# A Minibinder at the Surface of CcdB

The target was the toxin CcdB from Leclercia.

Target sequence: MQFCVYRNKGKNKAYPYLLEVQSPLADDYLGAKLVIPLAKSDFFSSKIPERMFPLVVINGQQYRLITADIVAAPNELFGDKVADLRHQSDLIKGAIDFMFYGF

Starting binder sequence: SLSEDIKKEVRERAKEAFEKLIGDPLPSLGDAGFFMVIPNDDDPDPNSRIVKFQVFVRVNGKNYFLSAKFVLKDGKVTLKAASALQQQ

Folding the sequences together gives this model.
């Protein structure tokens, strides 16, 4: 589901969660979905552009959207749904827009 | 946390890679850009880290988002990848 968060079944320990950003109109055609990985906010060692890497809360912990790492993830990598961020869709779209367009 | 010496080296090495990618010289990066430090899942050594350095620059009227990925191990940085996204 677009703007829902899933456990990452992949081997990358830095990205425990995947945020699905792909439109449902494209879902059944590719065997993969575009995701933004989530990482703990403490992985950043310097000041960052907050608009591009927005904070979200997953199970009481703060994570950032690693928007620059947007990628197609195979369907097999999607674990259990852990959050629904559809109420923050404008925040997520804003991060993507900032990365590609600067606004 | 990264030392200031490591940050300086990463910026210098990244600048060289970015210039090759975009085909234009860059001004000095100074203290610009931002860092992300994460575990290196491709190396069983727990002291091996991935360092990502990213910066927004304007060169010859074009806006870029530039990204470089390094492995930090034993006090040494090794460039693994670099990319340039020209913003519209």

All structures and binding changes described here were predicted by a computational model, not measured.

## The first strand and the loop beyond it

The first candidate combined M36F and D41P. In the starting binder, M36 on the first strand lay against target F43, F44 and I66, while D41 in the following loop touched target N12 and K13 and hydrogen-bonded to the latter's backbone. Our model estimated that the pair greatly boosted binding.

F36 kept the methionine's partners and added target Y15, whereas P41 retained only target N12. The ring may have filled an aromatic patch better and the proline may have stiffened the loop, but their contributions could not be separated. This candidate became the template, the best design so far and the basis for further mutations.

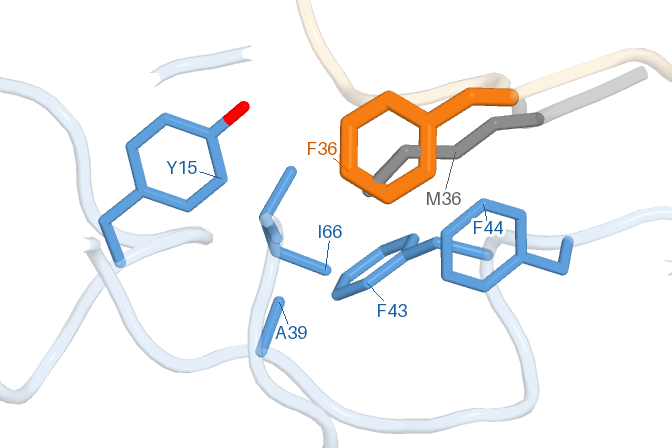
Binder M36F near target Y15, F43, F44 and I66, with the old side chain gray, the new one orange and target residues blue. Only one of the repeated predictions is pictured each time, with dashes for its possible hydrogen bonds; the text counts only contacts that most of the models share.

Next, F34Y added a hydroxyl to a first-strand ring that rested on target F44, I48, P49 and F53. Following this mutation, the complex was predicted to be more stable, and Y34 joined the template. Tyrosine kept the same partners, while binder F35 gained contact with target S45, and binder F56 with target P49. The benefit may have come from a subtle settling of these neighbors.

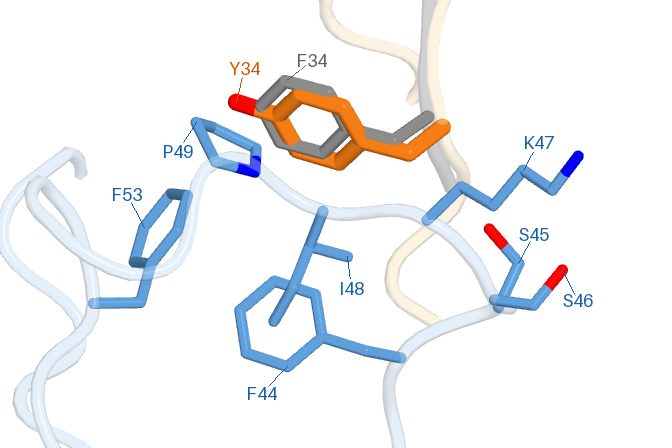
Binder F34Y among target F44, I48, P49 and F53.

Y34M then removed that ring, together with Q86N at a fourth-strand position that only grazed target F100. This binder was predicted to fall far short of the template. M34 held target P49 and F53 but lost F44 and I48, and N86 made no lasting contact. A flexible chain probably covered the patch less well than a ring, although Q86N may have shared responsibility.

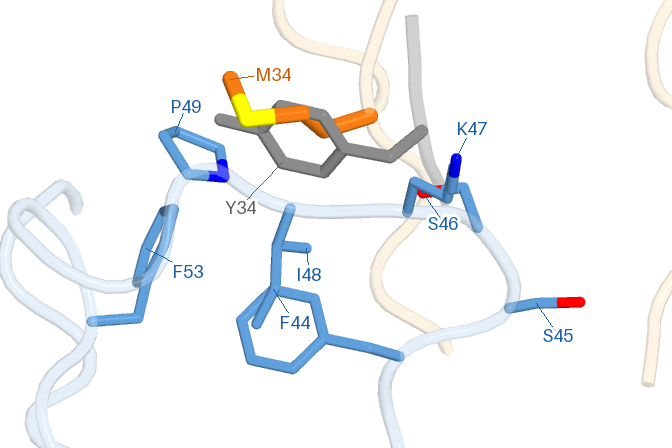
Binder Y34M with target F44, I48, P49 and F53.

## Across the binder's sheet

K52R and F65H were introduced together. On the second strand, K52 formed a salt bridge with target D69; on the third, F65 lay against target M52, A68 and M99. The model estimated that the pair sharply diminished binding. R52 preserved the bridge, but H65 reached only target M52. A smaller, more polar ring on a hydrophobic surface was a plausible cause, though neither mutation was tested alone.

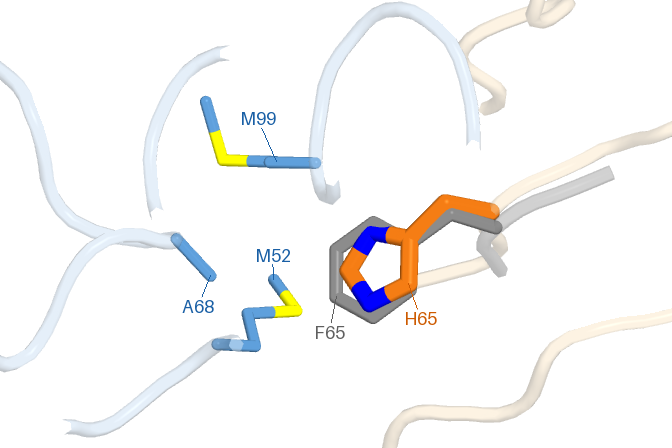
Binder F65H beside target M52, A68 and M99.

Q86E placed a negative charge where the binder's glutamine had brushed target F100. The modelled complex was about as stable as before, and the template was retained. Glutamate made the same marginal contact, suggesting that this position contributed little to recognition.

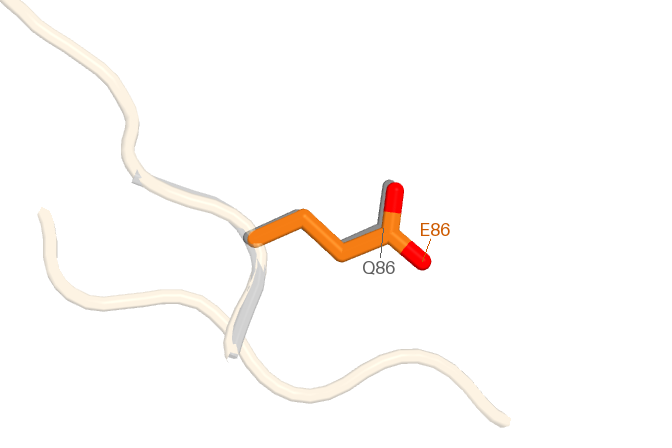
Binder Q86E, with no target residue close enough to be drawn.

V37W enlarged a first-strand residue whose backbone was hydrogen-bonded to that of target F43. In the prediction, this binder underperformed the template by a wide margin. W37 kept the bond and leaned on target F43, F44 and S45, but binder Y34, F35 and F56 lost their packing against target F44, S45 and P49, respectively. The bulky ring apparently made its contacts at the expense of the surrounding fit.

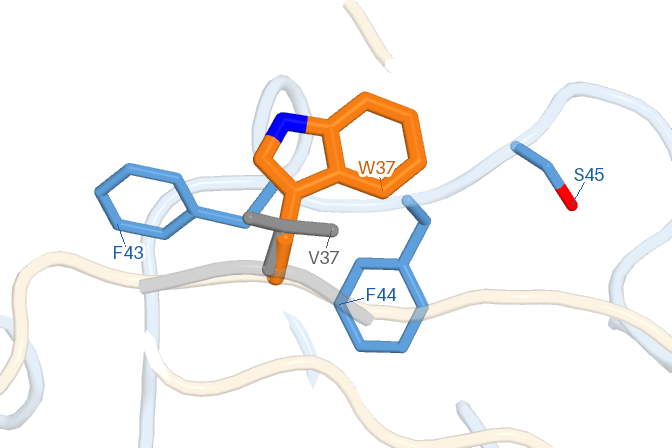
Binder V37W alongside target F43, F44 and S45.

K52V replaced the lysine paired with target D69 by a short, uncharged residue. The model estimated a large loss of binding. V52 had no persistent partner, and binder F35 lost its backbone hydrogen bonding to target S45. New packing by binder F36, I38 and P39 evidently did not compensate, which suggested that the salt bridge helped to position the sheet.

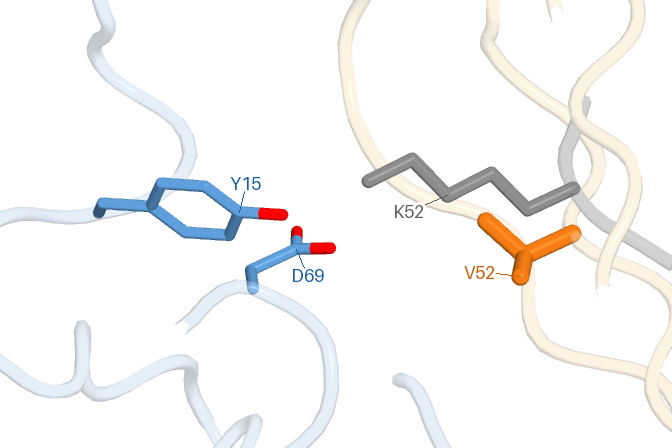
Binder K52V near target Y15 and D69.

## The loop, the aromatic face and the strand edge

P41S exchanged the loop proline, which touched target N12, for serine. The resulting complex was predicted to be much less stable. S41 touched both target K11 and N12, so the contacts did not explain the decline. Proline restricts backbone rotation and may have held the loop in a shape suited to binding.

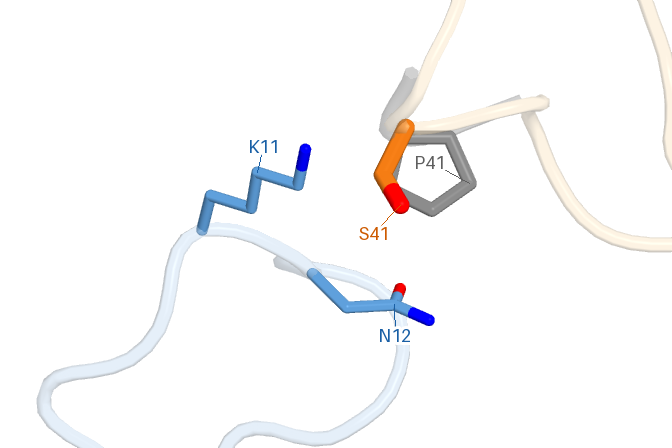
Binder P41S beside target K11 and N12.

F56Y added a hydroxyl to the second-strand ring that met target P49, M52 and F98. This candidate was computed to bind far more weakly than the template. Y56 made no stable contact, and binder Y34 came away from target F44, I48 and F53. Burying a hydroxyl without a hydrogen-bond partner is costly, and this nonpolar site probably offered none.

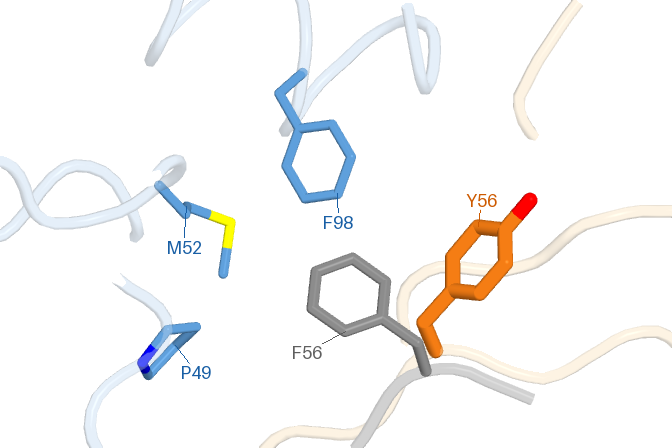
Binder F56Y with target P49, M52 and F98.

F35W enlarged a first-strand residue that rested on target S45 and bonded to it through the backbone. Our model estimated that binding fell steeply. W35 kept those interactions, while binder Y34 lost target F44 and binder P39 gained target F43. These modest shifts did not clearly account for so large an effect.

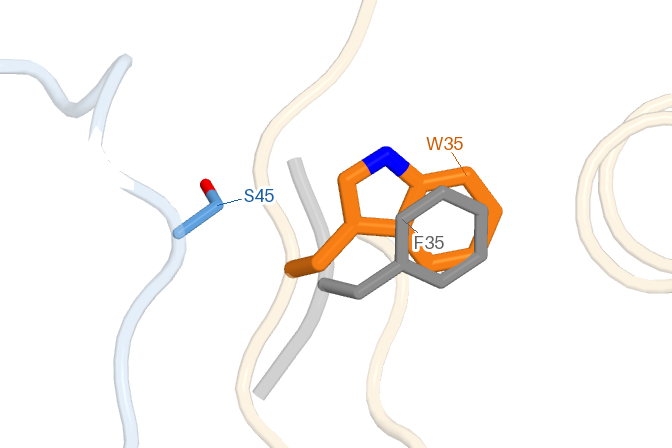
Binder F35W next to target S45.

V37Y placed a different aromatic residue at the valine whose backbone paired with target F43. Following this mutation, the modelled complex was far less stable. The pairing survived, but binder F35 lost packing and some hydrogen bonding with target S45, and binder F56 lost target P49. As with tryptophan, a large ring seemed to disturb a strand well served by compact, β-branched valine.

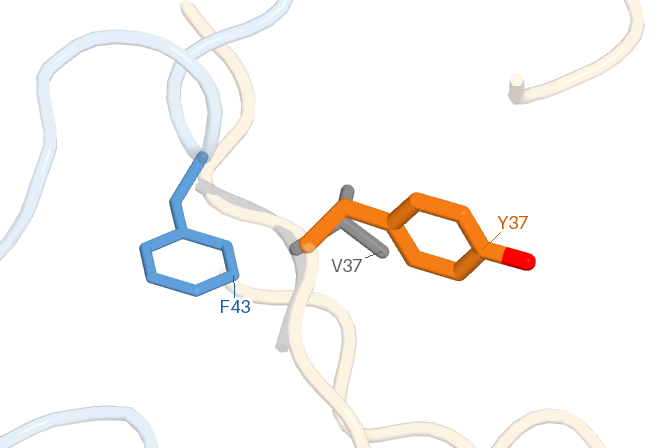
Binder V37Y next to target F43.

## The second strand and its neighbors

Q54W put a large aromatic side chain on the second strand, where glutamine had only skimmed target F53 and A68. This binder was predicted to outbind the template and took its place. W54 packed against target F44, F53, I66 and A68, probably filling hydrophobic space that glutamine had left open.

The surrounding interface also shifted. Binder Y34 gave up target F44, I48 and F53, while binder L2 and K7 engaged target S45. The same shifts had accompanied the unfavorable F56Y, so the tryptophan's own packing was the likelier source of the gain.

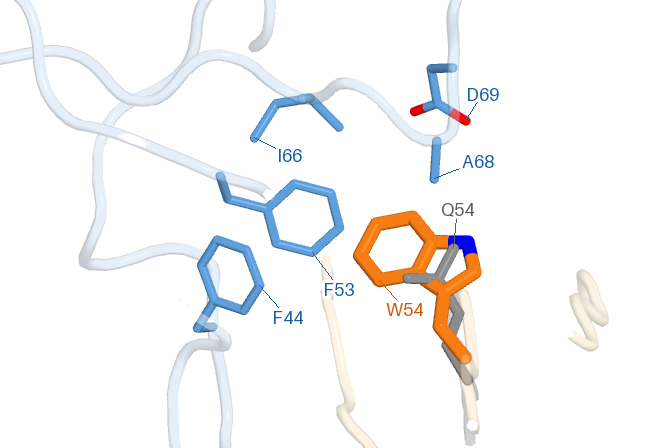
Binder Q54W among target F44, F53, I66 and A68.

K52I was made in the new template, where the lysine hydrogen-bonded to target Y15 as well as touching and forming a salt bridge with target D69. The model estimated that this mutation diminished binding. I52 merely brushed target Y15. Like valine, isoleucine lacked the reach and positive charge that this polar site appeared to require.

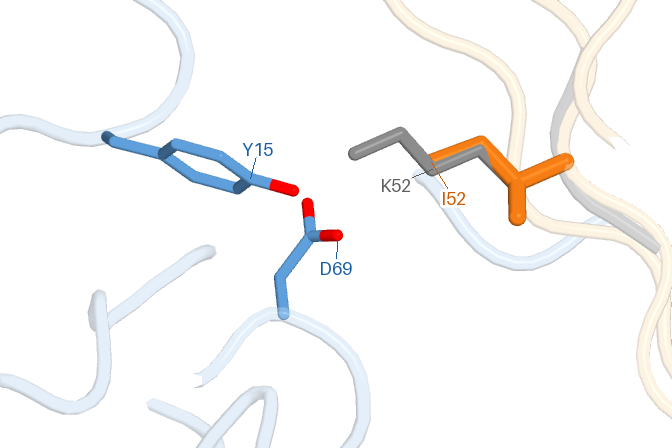
Binder K52I near target Y15 and D69.

Another candidate paired P39R with F56Y. Binder P39, on the first strand, lightly touched target F43, and binder F56 now lay against target M52 and F98. With both mutations, the complex was predicted to be less stable. R39 found no steady partner, while Y56 kept the phenylalanine's contacts. The hydroxyl may again have been unwelcome, but this candidate alone could not establish that.

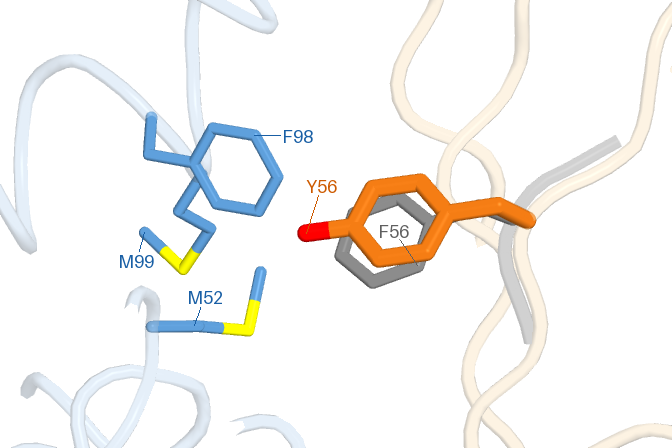
Binder F56Y with target M52, F98 and M99.

F36M and W54V together removed rings from adjacent strands. F36 had contacted target Y15, A39, F43, F44 and I66, and W54 had covered target F44, F53, I66 and A68. The candidate trailed far behind the template in predicted binding. M36 kept all its predecessor's partners except target A39, whereas V54 scarcely reached target F53. The contacts pointed toward lost tryptophan packing, although the two effects were not isolated.

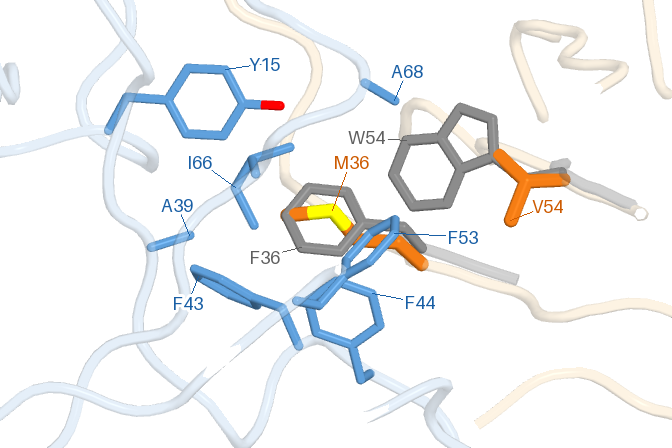
Binder F36M and W54V amid target Y15, A39, F43, F44, F53, I66 and A68.

## Along the target loop from F43 to S46

P39R was then tested alone, replacing the proline at the fringe of target F43. Our model estimated essentially no change in binding, and the template kept its proline. R39 again made no lasting contact. This implicated F56Y in the earlier decline of the pair.

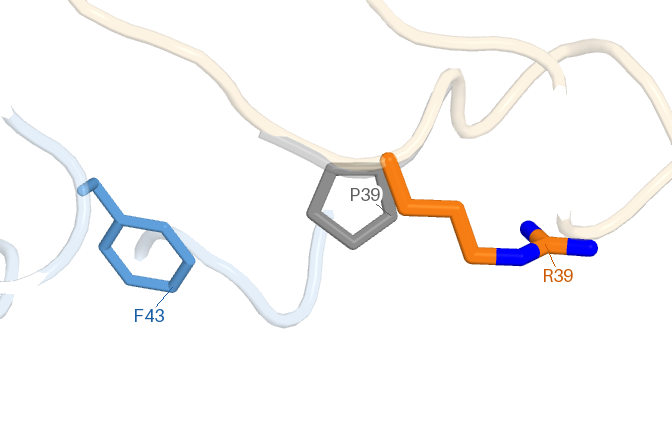
Binder P39R near target F43.

V37P put proline at the position whose backbone bonded to target F43. The computed complex became less stable. P37 touched target S45, but the backbone bond disappeared, as did the hydrogen bond from binder K52 to target Y15. Proline has no amide hydrogen to donate and fits poorly in strands, which probably disrupted the pairing.

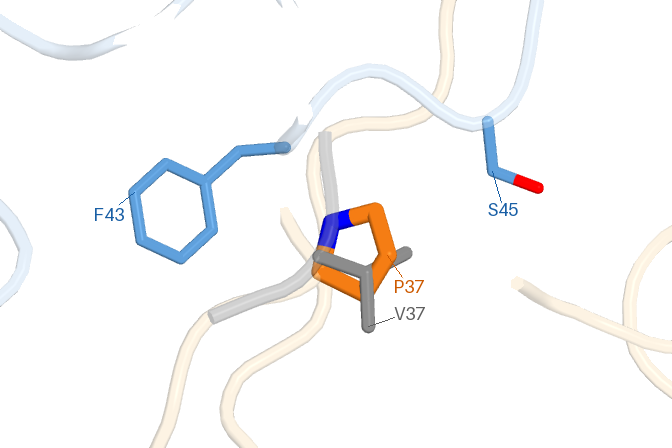
Binder V37P with target F43 and S45.

F35L removed the ring from a residue that now packed against target S45 and S46 and bonded to both through its backbone. This binder was predicted to underperform the template. L35 kept the bonds but no longer packed against target S46; binder K52 also lost its bond to target Y15, and binder L85 its contact with target M99. Since tryptophan had fared poorly too, phenylalanine seemed the best fit in size and shape.

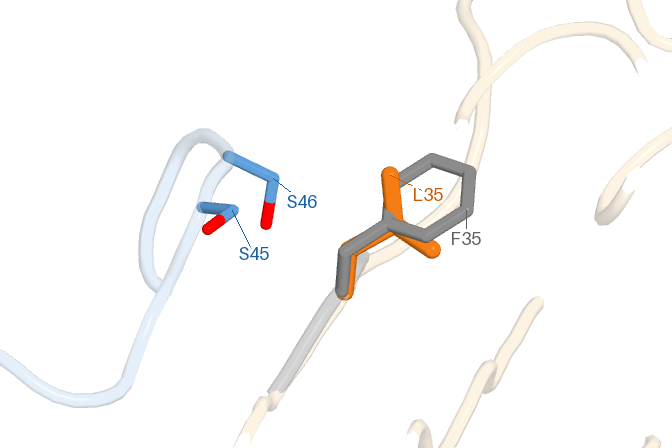
Binder F35L beside target S45 and S46.

S1A removed the hydroxyl from the binder's first residue, which made only glancing contact with target S45. The model estimated that binding was about the same, so the mutation was not adopted. Alanine remained just as peripheral, suggesting that the hydroxyl mattered little.

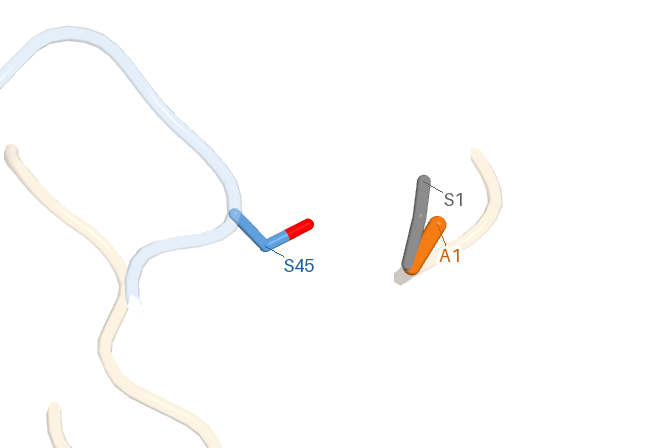
Binder S1A near target S45.

## The assembled interface

The best design overall was the Q54W candidate, which also carried F34Y, M36F and D41P. Its predicted binding was far better than that of the starting binder, and its interface was modelled with confidence.

Final binder sequence: SLSEDIKKEVRERAKEAFEKLIGDPLPSLGDAGYFFVIPNPDDPDPNSRIVKFWVFVRVNGKNYFLSAKFVLKDGKVTLKAASALQQQ

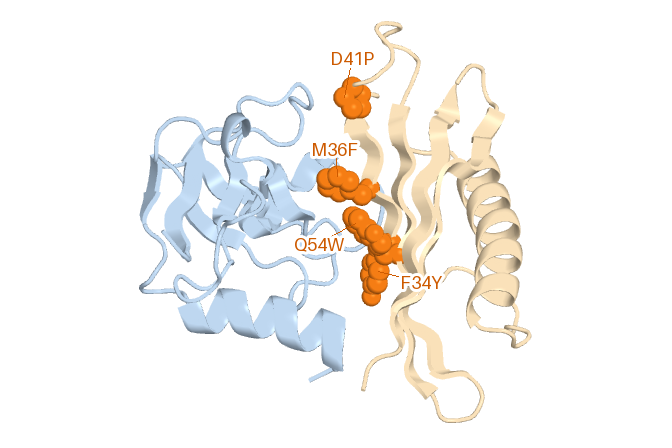
The final complex, with the target pale blue, the binder pale orange and the side chains changed by F34Y, M36F, D41P and Q54W as orange spheres.

For this target, the predictions favored an aromatic binder face: F36 and W54 over the hydrophobic patch around target F44 and I66, F56 and F65 around target M52, and Y34 against target K47 and P49. Beside these rings, they favored a long, positively charged side chain at binder position 52, where lysine reached target D69 and Y15.

Along the strand edge, the preferred residues were binder F35 and V37, whose backbones paired with target S45 and F43, followed by a loop proline at position 41. Binder L85 and Q87 also contacted the target's C-terminal segment, although alternatives there went untested.

The predictions argued against a hydroxyl on the ring at binder position 56, a branched hydrophobic residue at 52, a bulky ring or proline at 37, serine at 41, and tryptophan or leucine at 35. Added bulk was favored where it appeared to fill open hydrophobic space, and disfavored along the edge where the two backbones already met.